# Fitting a nanobody to a ribbon-helix-helix protein

A surface that mixes charged and greasy side chains poses an awkward chemical problem. Acidic groups need polar partners to replace the water a binder pushes away, while the hydrocarbon beside them is best covered by more hydrocarbon. The target here, a ribbon-helix-helix domain-containing protein from Pseudomonadota, offered such a site, mostly on helices, and the binder was a 121-residue nanobody.

Target sequence: MRLEQEMWEALREICRREDMTVHELCSLIDDRRGLSSLTAATRVFILMYFRAAATDEGHATAGHGKRINAELLDRLGVSMGENRPAH

Starting nanobody: QVQLVESGGGLVQPGGSLRLSCAASGIDIRYALVGWYRQAPGKQRELVARSGRRVPDKYADSVKGRFTISRDNDKSTVYLQMNSLKPEDTAVYYCNIIGLDGADFQLERSWGQGTQVTVSS

This is the structural model for those sequences.
């Protein structure tokens, strides 16, 4: 299974919090992935795991809804974009 | 609702054997991590053995070669065969099952009430 470094670090953090090995966690994901690849299912699991812990207070403390973190965008190799379209 | 009921504990002499059973209901153990933990008085709960579908069985160093985890998926039962028992194996033994819900990808942990194992002369 090939993952980005940030994804590997997140997966290892989940394993520490859940007191299991990467192999044990990936086995659980593999049994539930259906038609998705193990890599794709693992990325989704990681996202859902941390999103379930996200709170309005945590978003506010991180400044979400006020500015986009330019350092984060630079790590992804992208420039900050234009204003989003109106809904 | 998941329910786990352990049995098979008791008093045994050093060198003896016991087989613990954990009857599980409300969960499909075929696709779960199953395991046994133990807690001696005044100590923290520790992992004894864990098994997964496509994962080598894991054992605490202190029990390797003496204990064997197994399961019967049709009977929804997890076992711990304990051989060559020592006084330091005295503890309450807990069954633990960890599943992943395929719909919402949440880890679900279930614990039994525990069964006492006492190894004494």
């Amino acid at each position: 299974m090939r993952l980005e470094q940030e994804m590997w670090e997140a997966l290892r953090e989940i394993c520490r919090r859940e007191d299991m090995t990467v192999h044990e966690l990936c086995s659980l994901i593999d049994d539930r992935r259906g038609l998705s690849s193990l890599t794709a299912a693992t990325r989704v699991f990681i996202l859902m795991y941390f999103r379930a812990a996200a709170t309005d207070e945590g978003h506010a403390t991180a400044g979400h809804g006020k500015r986009i973190n330019a350092e984060l965008l630079d790590r992804l190799g992208v420039s900050m974009g234009e204003n989003r379209p109106a809904h | 609702q998941v329910q786990l009921v352990e049995s098979g504990g008791g008093l045994v002499q050093p060198g003896g054997s016991l087989r613990l059973s954990c009857a599980a209901s409300g969960i499909d153990i075929r696709y779960a991590l199953v395991g046994w933990y133990r807690q001696a008085p005044g100590k923290q709960r520790e992992l004894v053995a864990r098994s997964g579908r496509r994962v080598p069985d894991k054992y605490a160093d202190s029990v390797k070669g003496r204990f064997t985890i197994s399961r019967d998926n049709d009977k929804s039962t997890v076992y711990l065969q304990m051989n060559s028992l020592k006084p330091e194996d005295t503890a309450v033994y807990y069954c633990n099952i960890i599943g992943l819900d395929g719909a919402d990808f949440q880890l679900e942990r279930s614990w039994g009430q525990g069964t006492q194992v006492t190894v004494s002369s």

Numbering runs sequentially along each chain and follows no antibody scheme. Every structure and every effect on binding below was computed from a model of the complex, and none was measured.

1. The first design put proline in place of Leu100 and tyrosine in place of Phe105, both in the binder's CDR3 loop, and was expected to weaken the complex greatly. Leu100 had rested against the target's Leu28, Ile29, Arg32 and Phe45, with a backbone hydrogen bond to Arg32, while Phe105 had covered Val44, Phe45 and Met48. No reliable pose emerged. Proline may have distorted the loop, or tyrosine's hydroxyl may have suited the greasy patch poorly.

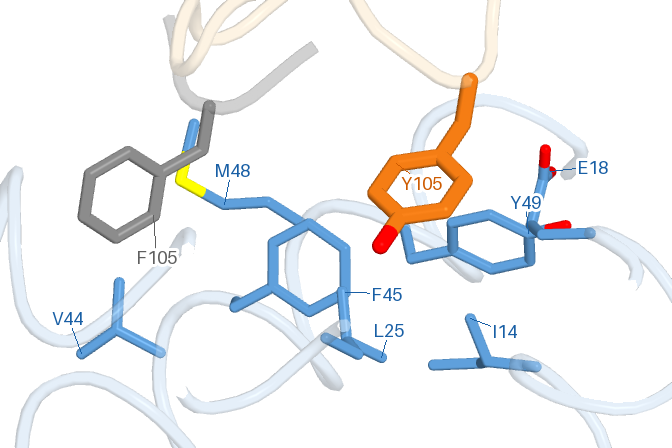
Tyrosine in place of Phe105, overlaid on the earlier pose near the target's Val44, Phe45 and Met48, with the old side chain gray, the new one orange and target residues blue. Each close-up shows one of several predicted models, with close polar atoms joined by dashes; the text goes by what most predictions agree on, which may be fewer bonds.

2. Incorporating glutamate in place of Pro56 in CDR2 and serine in place of Leu107 in CDR3 sharply reduced predicted affinity. Pro56 had only grazed the target's His23, whereas Leu107 had lain against Glu18 and Phe45. The variant could not be placed with confidence. Losing leucine's hydrophobic cover is a plausible cause, though so is adding an acid near an acidic surface.

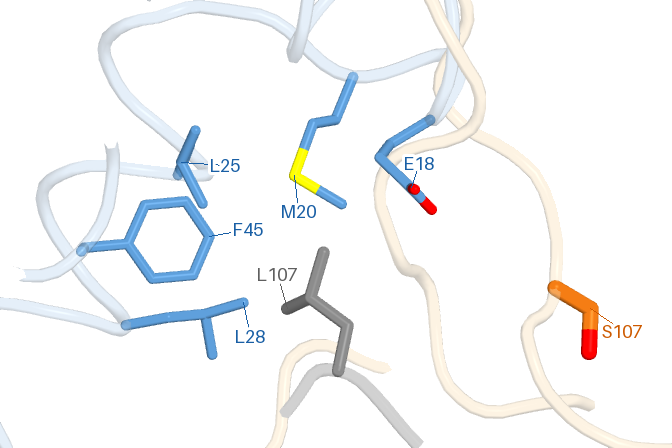
Serine in place of Leu107, overlaid on the earlier pose near the target's Glu18, Met20 and Phe45.

3. With aspartate in place of Leu33 in CDR1, the modelled interface was far worse than that of the best design so far, still the starting nanobody. Leucine had nestled against the target's Met20, Glu24 and Leu28, and the variant found no convincing pose. Aspartate probably brought a poorly solvated charge against hydrocarbon while also repelling Glu24.

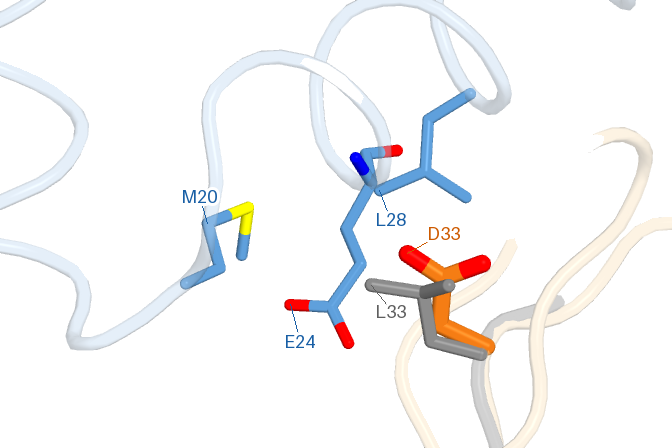
Aspartate in place of Leu33, overlaid on the earlier pose beside the target's Met20, Glu24 and Leu28.

4. Glutamine in place of Pro56 left predicted affinity about as it was, and was not kept. Proline's faint touch on the target's His23 disappeared, as did the neighbouring binder Val55's contact with that histidine. This edge of the interface seemed to contribute little. That shifts suspicion in design 2 toward the serine, although neutral glutamine is an imperfect stand-in for glutamate.

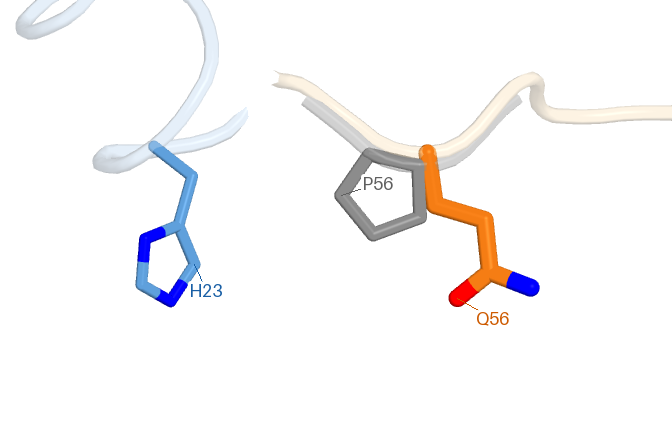
Glutamine in place of Pro56, shown with the target's His23.

5. Given histidine in place of Arg54 in CDR2 and proline in place of Leu107, the nanobody was predicted to bind much less strongly. Arg54 had formed a salt bridge with the target's Asp30 and a backbone hydrogen bond to His23. No dependable pose remained. Histidine is shorter and mostly uncharged, and proline probably could not reproduce leucine's packing on Glu18 and Phase45's ring, so either could be responsible.

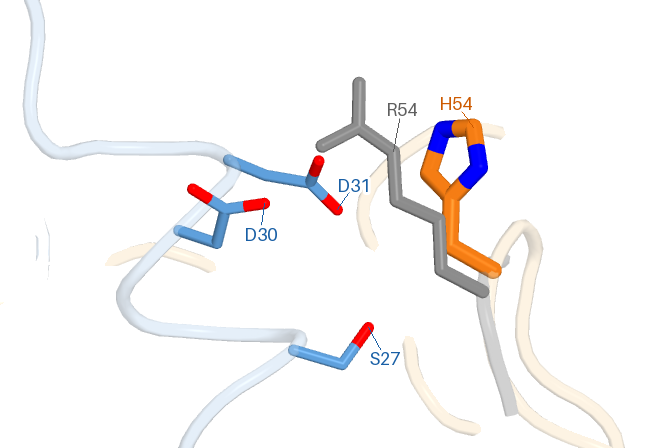
Histidine in place of Arg54, overlaid on the earlier pose near the target's Ser27, Asp30 and Asp31.

6. Glutamine in place of Leu100, together with asparagine in place of Asp104 in CDR3, was expected to weaken the complex severely. The binding geometry became uncertain. Asp104 had merely brushed the target's Met48, so the likelier cause was a polar amide where leucine had met Leu28, Ile29 and Phase45, though the substitutions were not separated.

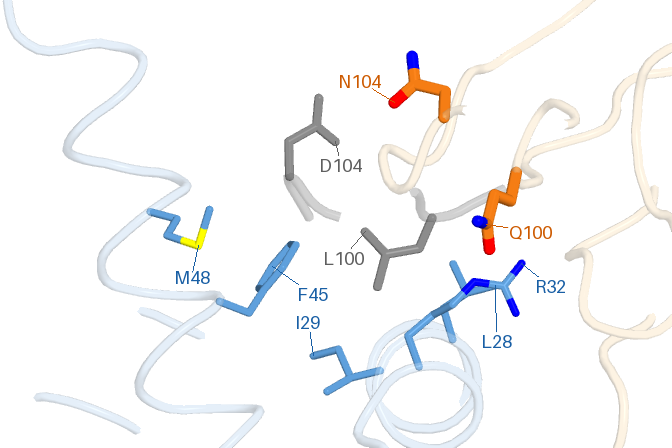
Glutamine in place of Leu100 and asparagine in place of Asp104, overlaid on the earlier pose near the target's Leu28, Ile29, Arg32, Phe45 and Met48.

7. Incorporating proline in place of Arg50 in CDR2 and glutamate in place of Gly102 in CDR3 reduced predicted affinity. Arg50 had made a salt bridge to the target's Glu24 and a hydrogen bond to the backbone of Asp19, while Gly102 had scarcely reached Arg32. The variant had no trustworthy pose. Proline can supply neither of arginine's interactions, which may explain the loss, but glutamate's share is unknown.

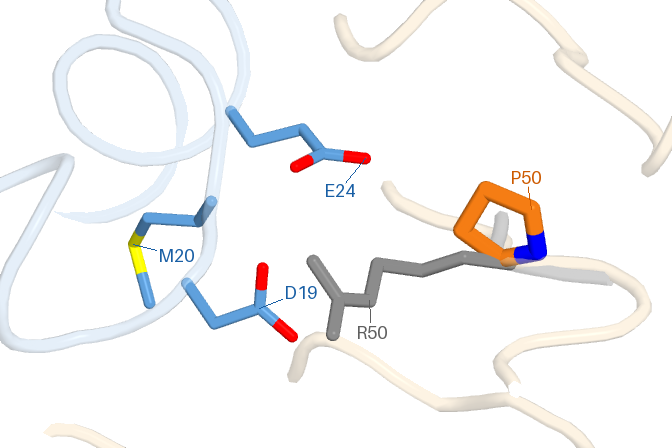
Proline in place of Arg50, overlaid on the earlier pose near the target's Asp19, Met20 and Glu24.

8. With alanine in place of Gly102, the modelled interface was better than that of the best design so far, and the substitution was carried forward. Both residues only skimmed the target's Arg32, so the contacts do not explain the gain. Alanine restricts the backbone more than glycine and may have steadied the loop.

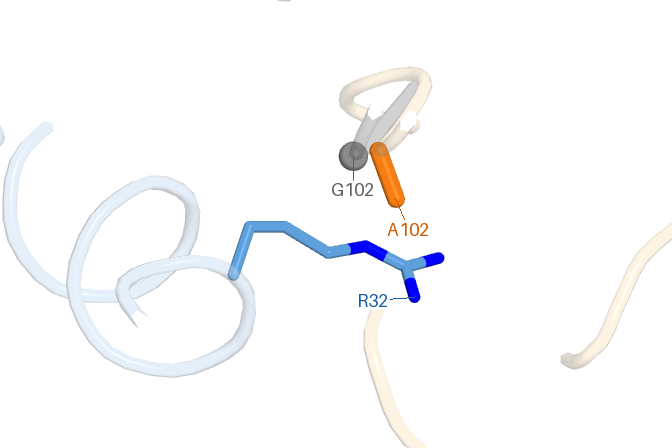
Alanine in place of Gly102, shown with the target's Arg32.

9. Lysine in place of Ile98 and serine in place of Gly99, both in CDR3, improved predicted affinity, and both were kept. Lysine retained isoleucine's packing on the target's Met20 and added hydrogen bonds to the backbone of Glu18 and Asp19. Serine lightly touched Leu28, where glycine had no lasting contact. The binder's framework Tyr37 gained a hydrogen bond and packing with Asp19, and Arg50 a salt bridge to it, while Arg54 lost its hydrogen bond to His23 and Arg109 its own to Glu18's backbone. Lysine's greasy stem and charged tip plausibly suited this spot, though serine may have contributed.

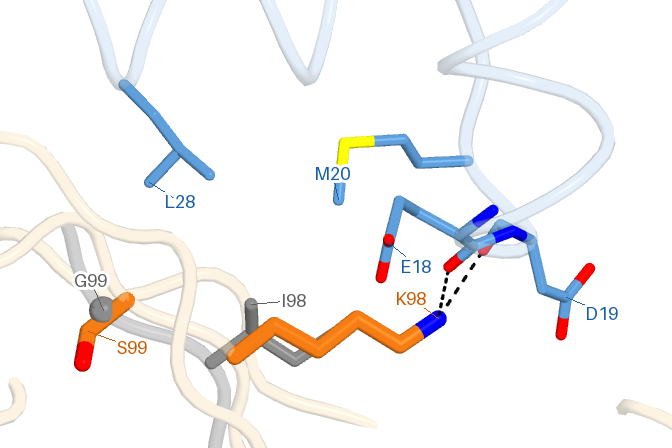
Lysine in place of Ile98 and serine in place of Gly99, with the target's Glu18, Asp19, Met20 and Leu28.

10. Given phenylalanine in place of Val55 in CDR2, the nanobody was predicted to bind far less strongly. The ring kept valine's contacts with the target's His23 and Glu24 and added Ser27, and the binder's Tyr31 reached Arg32. However, the binder's Arg53 lost a backbone hydrogen bond to Ser27, and Tyr37 stopped packing against Asp19. The extra bulk may have nudged the nanobody out of position.

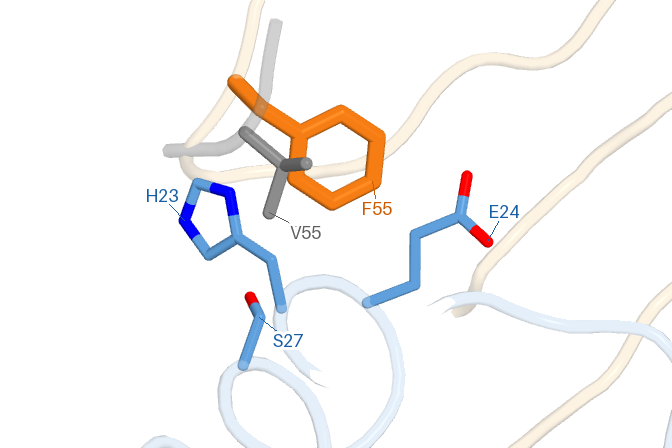
Phenylalanine in place of Val55, with the target's His23, Glu24 and Ser27.

11. Glycine in place of Arg109 in CDR3 was expected to weaken the complex. Arginine had leaned on the target's Glu18 and formed a salt bridge with it, whereas glycine held no stable contact. The binder's Tyr37 also lost its packing on Asp19. The charge pair apparently helped secure this acidic end of the site.

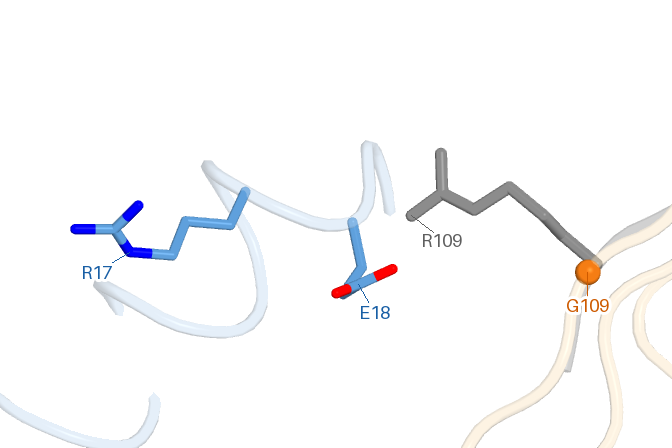
Glycine in place of Arg109, with the target's Arg17 and Glu18.

12. Incorporating lysine in place of Leu33 greatly reduced predicted affinity. Leucine had been sitting against the target's Met20 and Glu24, and although lysine might in principle pair with that glutamate, no credible pose was found. Since aspartate had fared similarly, the position seemed to need a hydrophobic side chain and to tolerate neither charge.

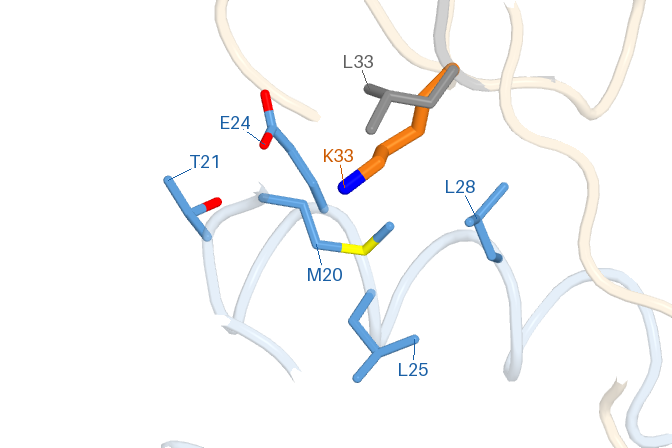
Lysine in place of Leu33, overlaid on the earlier pose near the target's Met20, Glu24 and Leu28.

13. With valine in place of Gly52 in CDR2 and threonine in place of Asp104, the modelled interface improved on the best design so far, and both were carried forward. Glycine had made no consistent contact, but valine settled against the target's Glu24 and Ser27. Threonine, like aspartate, only grazed Met48. The binder's Arg54 gained a hydrogen bond to Ser27's backbone, while Arg50 stopped packing on Glu24. Valine probably filled a gap, though removing a negative charge may also have helped.

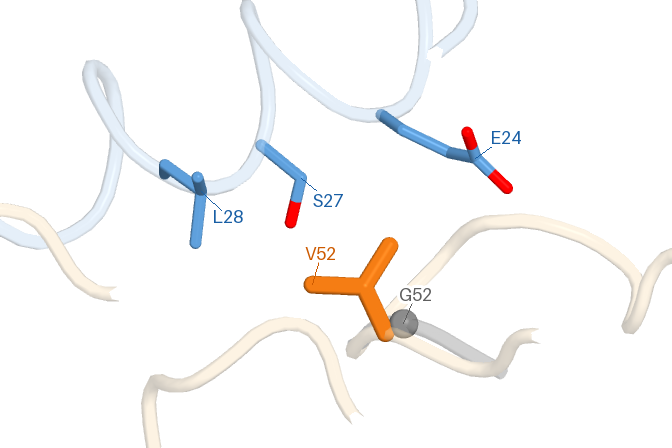
Valine in place of Gly52, with the target's Glu24, Ser27 and Leu28.

14. Valine in place of Ala102 and leucine in place of Phe105 weakened predicted affinity. Phenylalanine by now spanned the target's Arg32, Ala41, Val44, Phe45 and Met48, of which leucine reached only Arg32 and Met48. Alanine had come to rest on Arg32, which valine hardly touched. The binder's Leu107 lost Phe45, although Lys98 gained a salt bridge to Asp19. Thinner hydrophobic coverage is a reasonable explanation, with the blame undivided.

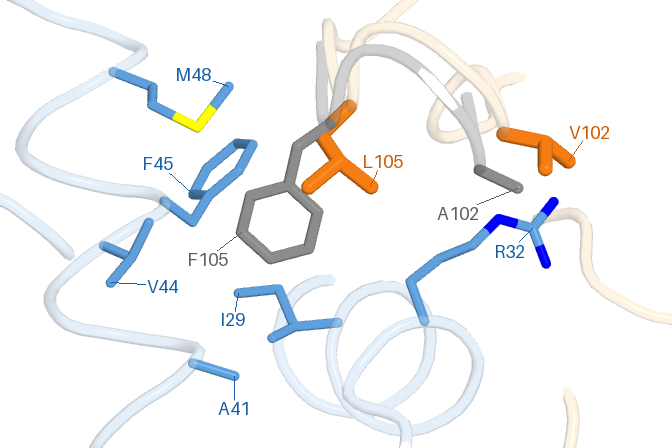
Leucine in place of Phe105 and valine in place of Ala102, with the target's Arg32, Ala41, Val44, Phe45 and Met48.

15. Given tryptophan in place of Lys98 and leucine in place of Phe105, the nanobody was predicted to bind much more weakly. Tryptophan still met the target's Met20 but lacked lysine's hydrogen bonds to Glu18 and Asp19, and leucine made no persistent contact. The binder's Tyr37 let go of Asp19, and Ala102 lost its packing on Arg32. The polar and hydrophobic anchors both appeared to loosen.

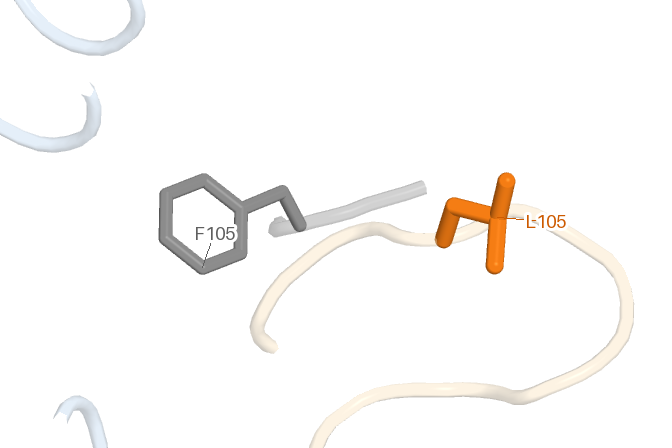
Leucine in place of Phe105, with the old binder overlaid on the new pose and no target residue near enough to draw.

16. Glycine in place of Phe105 was expected to weaken the complex. The ring's broad footprint shrank to faint touches on the target's Phe45 and Met48, and the binder's Ala102 no longer packed against Arg32. As a lone substitution, this supported the inference that the ring itself helped hold the interface.

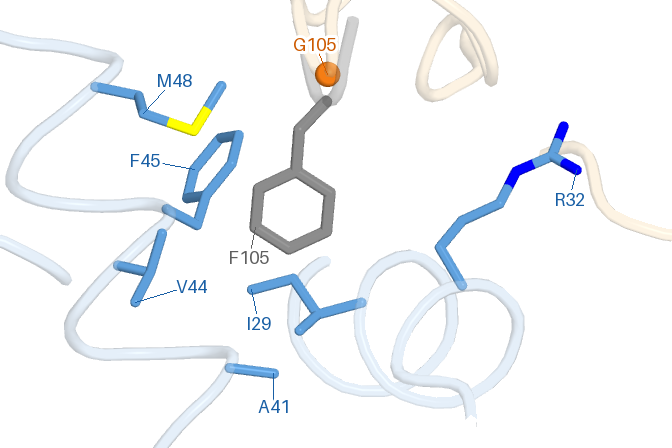
Glycine in place of Phe105, with the target's Arg32, Ala41, Val44, Phe45 and Met48.

The best overall was design 13, which carried Val52, Lys98, Ser99, Ala102 and Thr104. Its interface was predicted with confidence and was far better than the starting one.

Final nanobody: QVQLVESGGGLVQPGGSLRLSCAASGIDIRYALVGWYRQAPGKQRELVARSVRRVPDKYADSVKGRFTISRDNDKSTVYLQMNSLKPEDTAVYYCNIKSLDAATFQLERSWGQGTQVTVSS

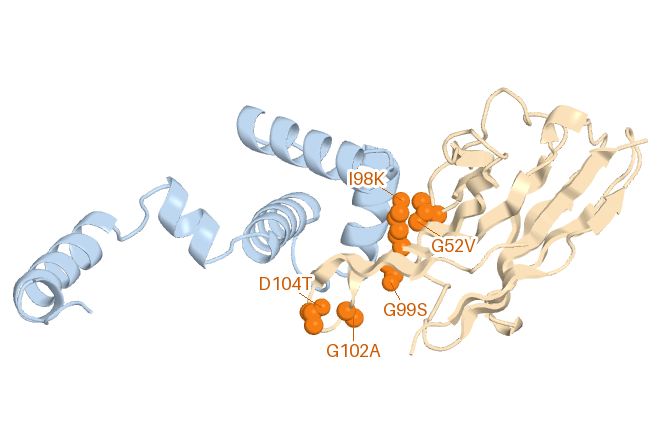
The final complex, with the target pale blue, the binder pale orange and side chains that differ from the start as orange spheres.

For this target, the predictions favor hydrophobic binder residues over the greasy patches: leucine at 33 against Met20 and Leu28, phenylalanine at 105 across Val44, Phe45 and Met48, and leucines at 100 and 107 flanking Phe45. The evidence for those last leucines comes only from paired substitutions.

Around the target's acids, they favor positive charges and hydrogen bond donors: the binder's Lys98 and Arg109 at Glu18, Tyr37 and Arg50 at Asp19, Arg50 also at Glu24, and Arg53 and Arg54 along Asp30 and Asp31. Compact side chains appear to suit binder positions 52, 55 and 102, while 56 tolerated glutamine.

The predictions argue against either charge at 33, a bulky ring at 55, and stripping the side chain from 105 or 109. Less directly, they also discourage polar residues or proline at 100 and 107, and the loss of the basic residues at 50, 54 and 98.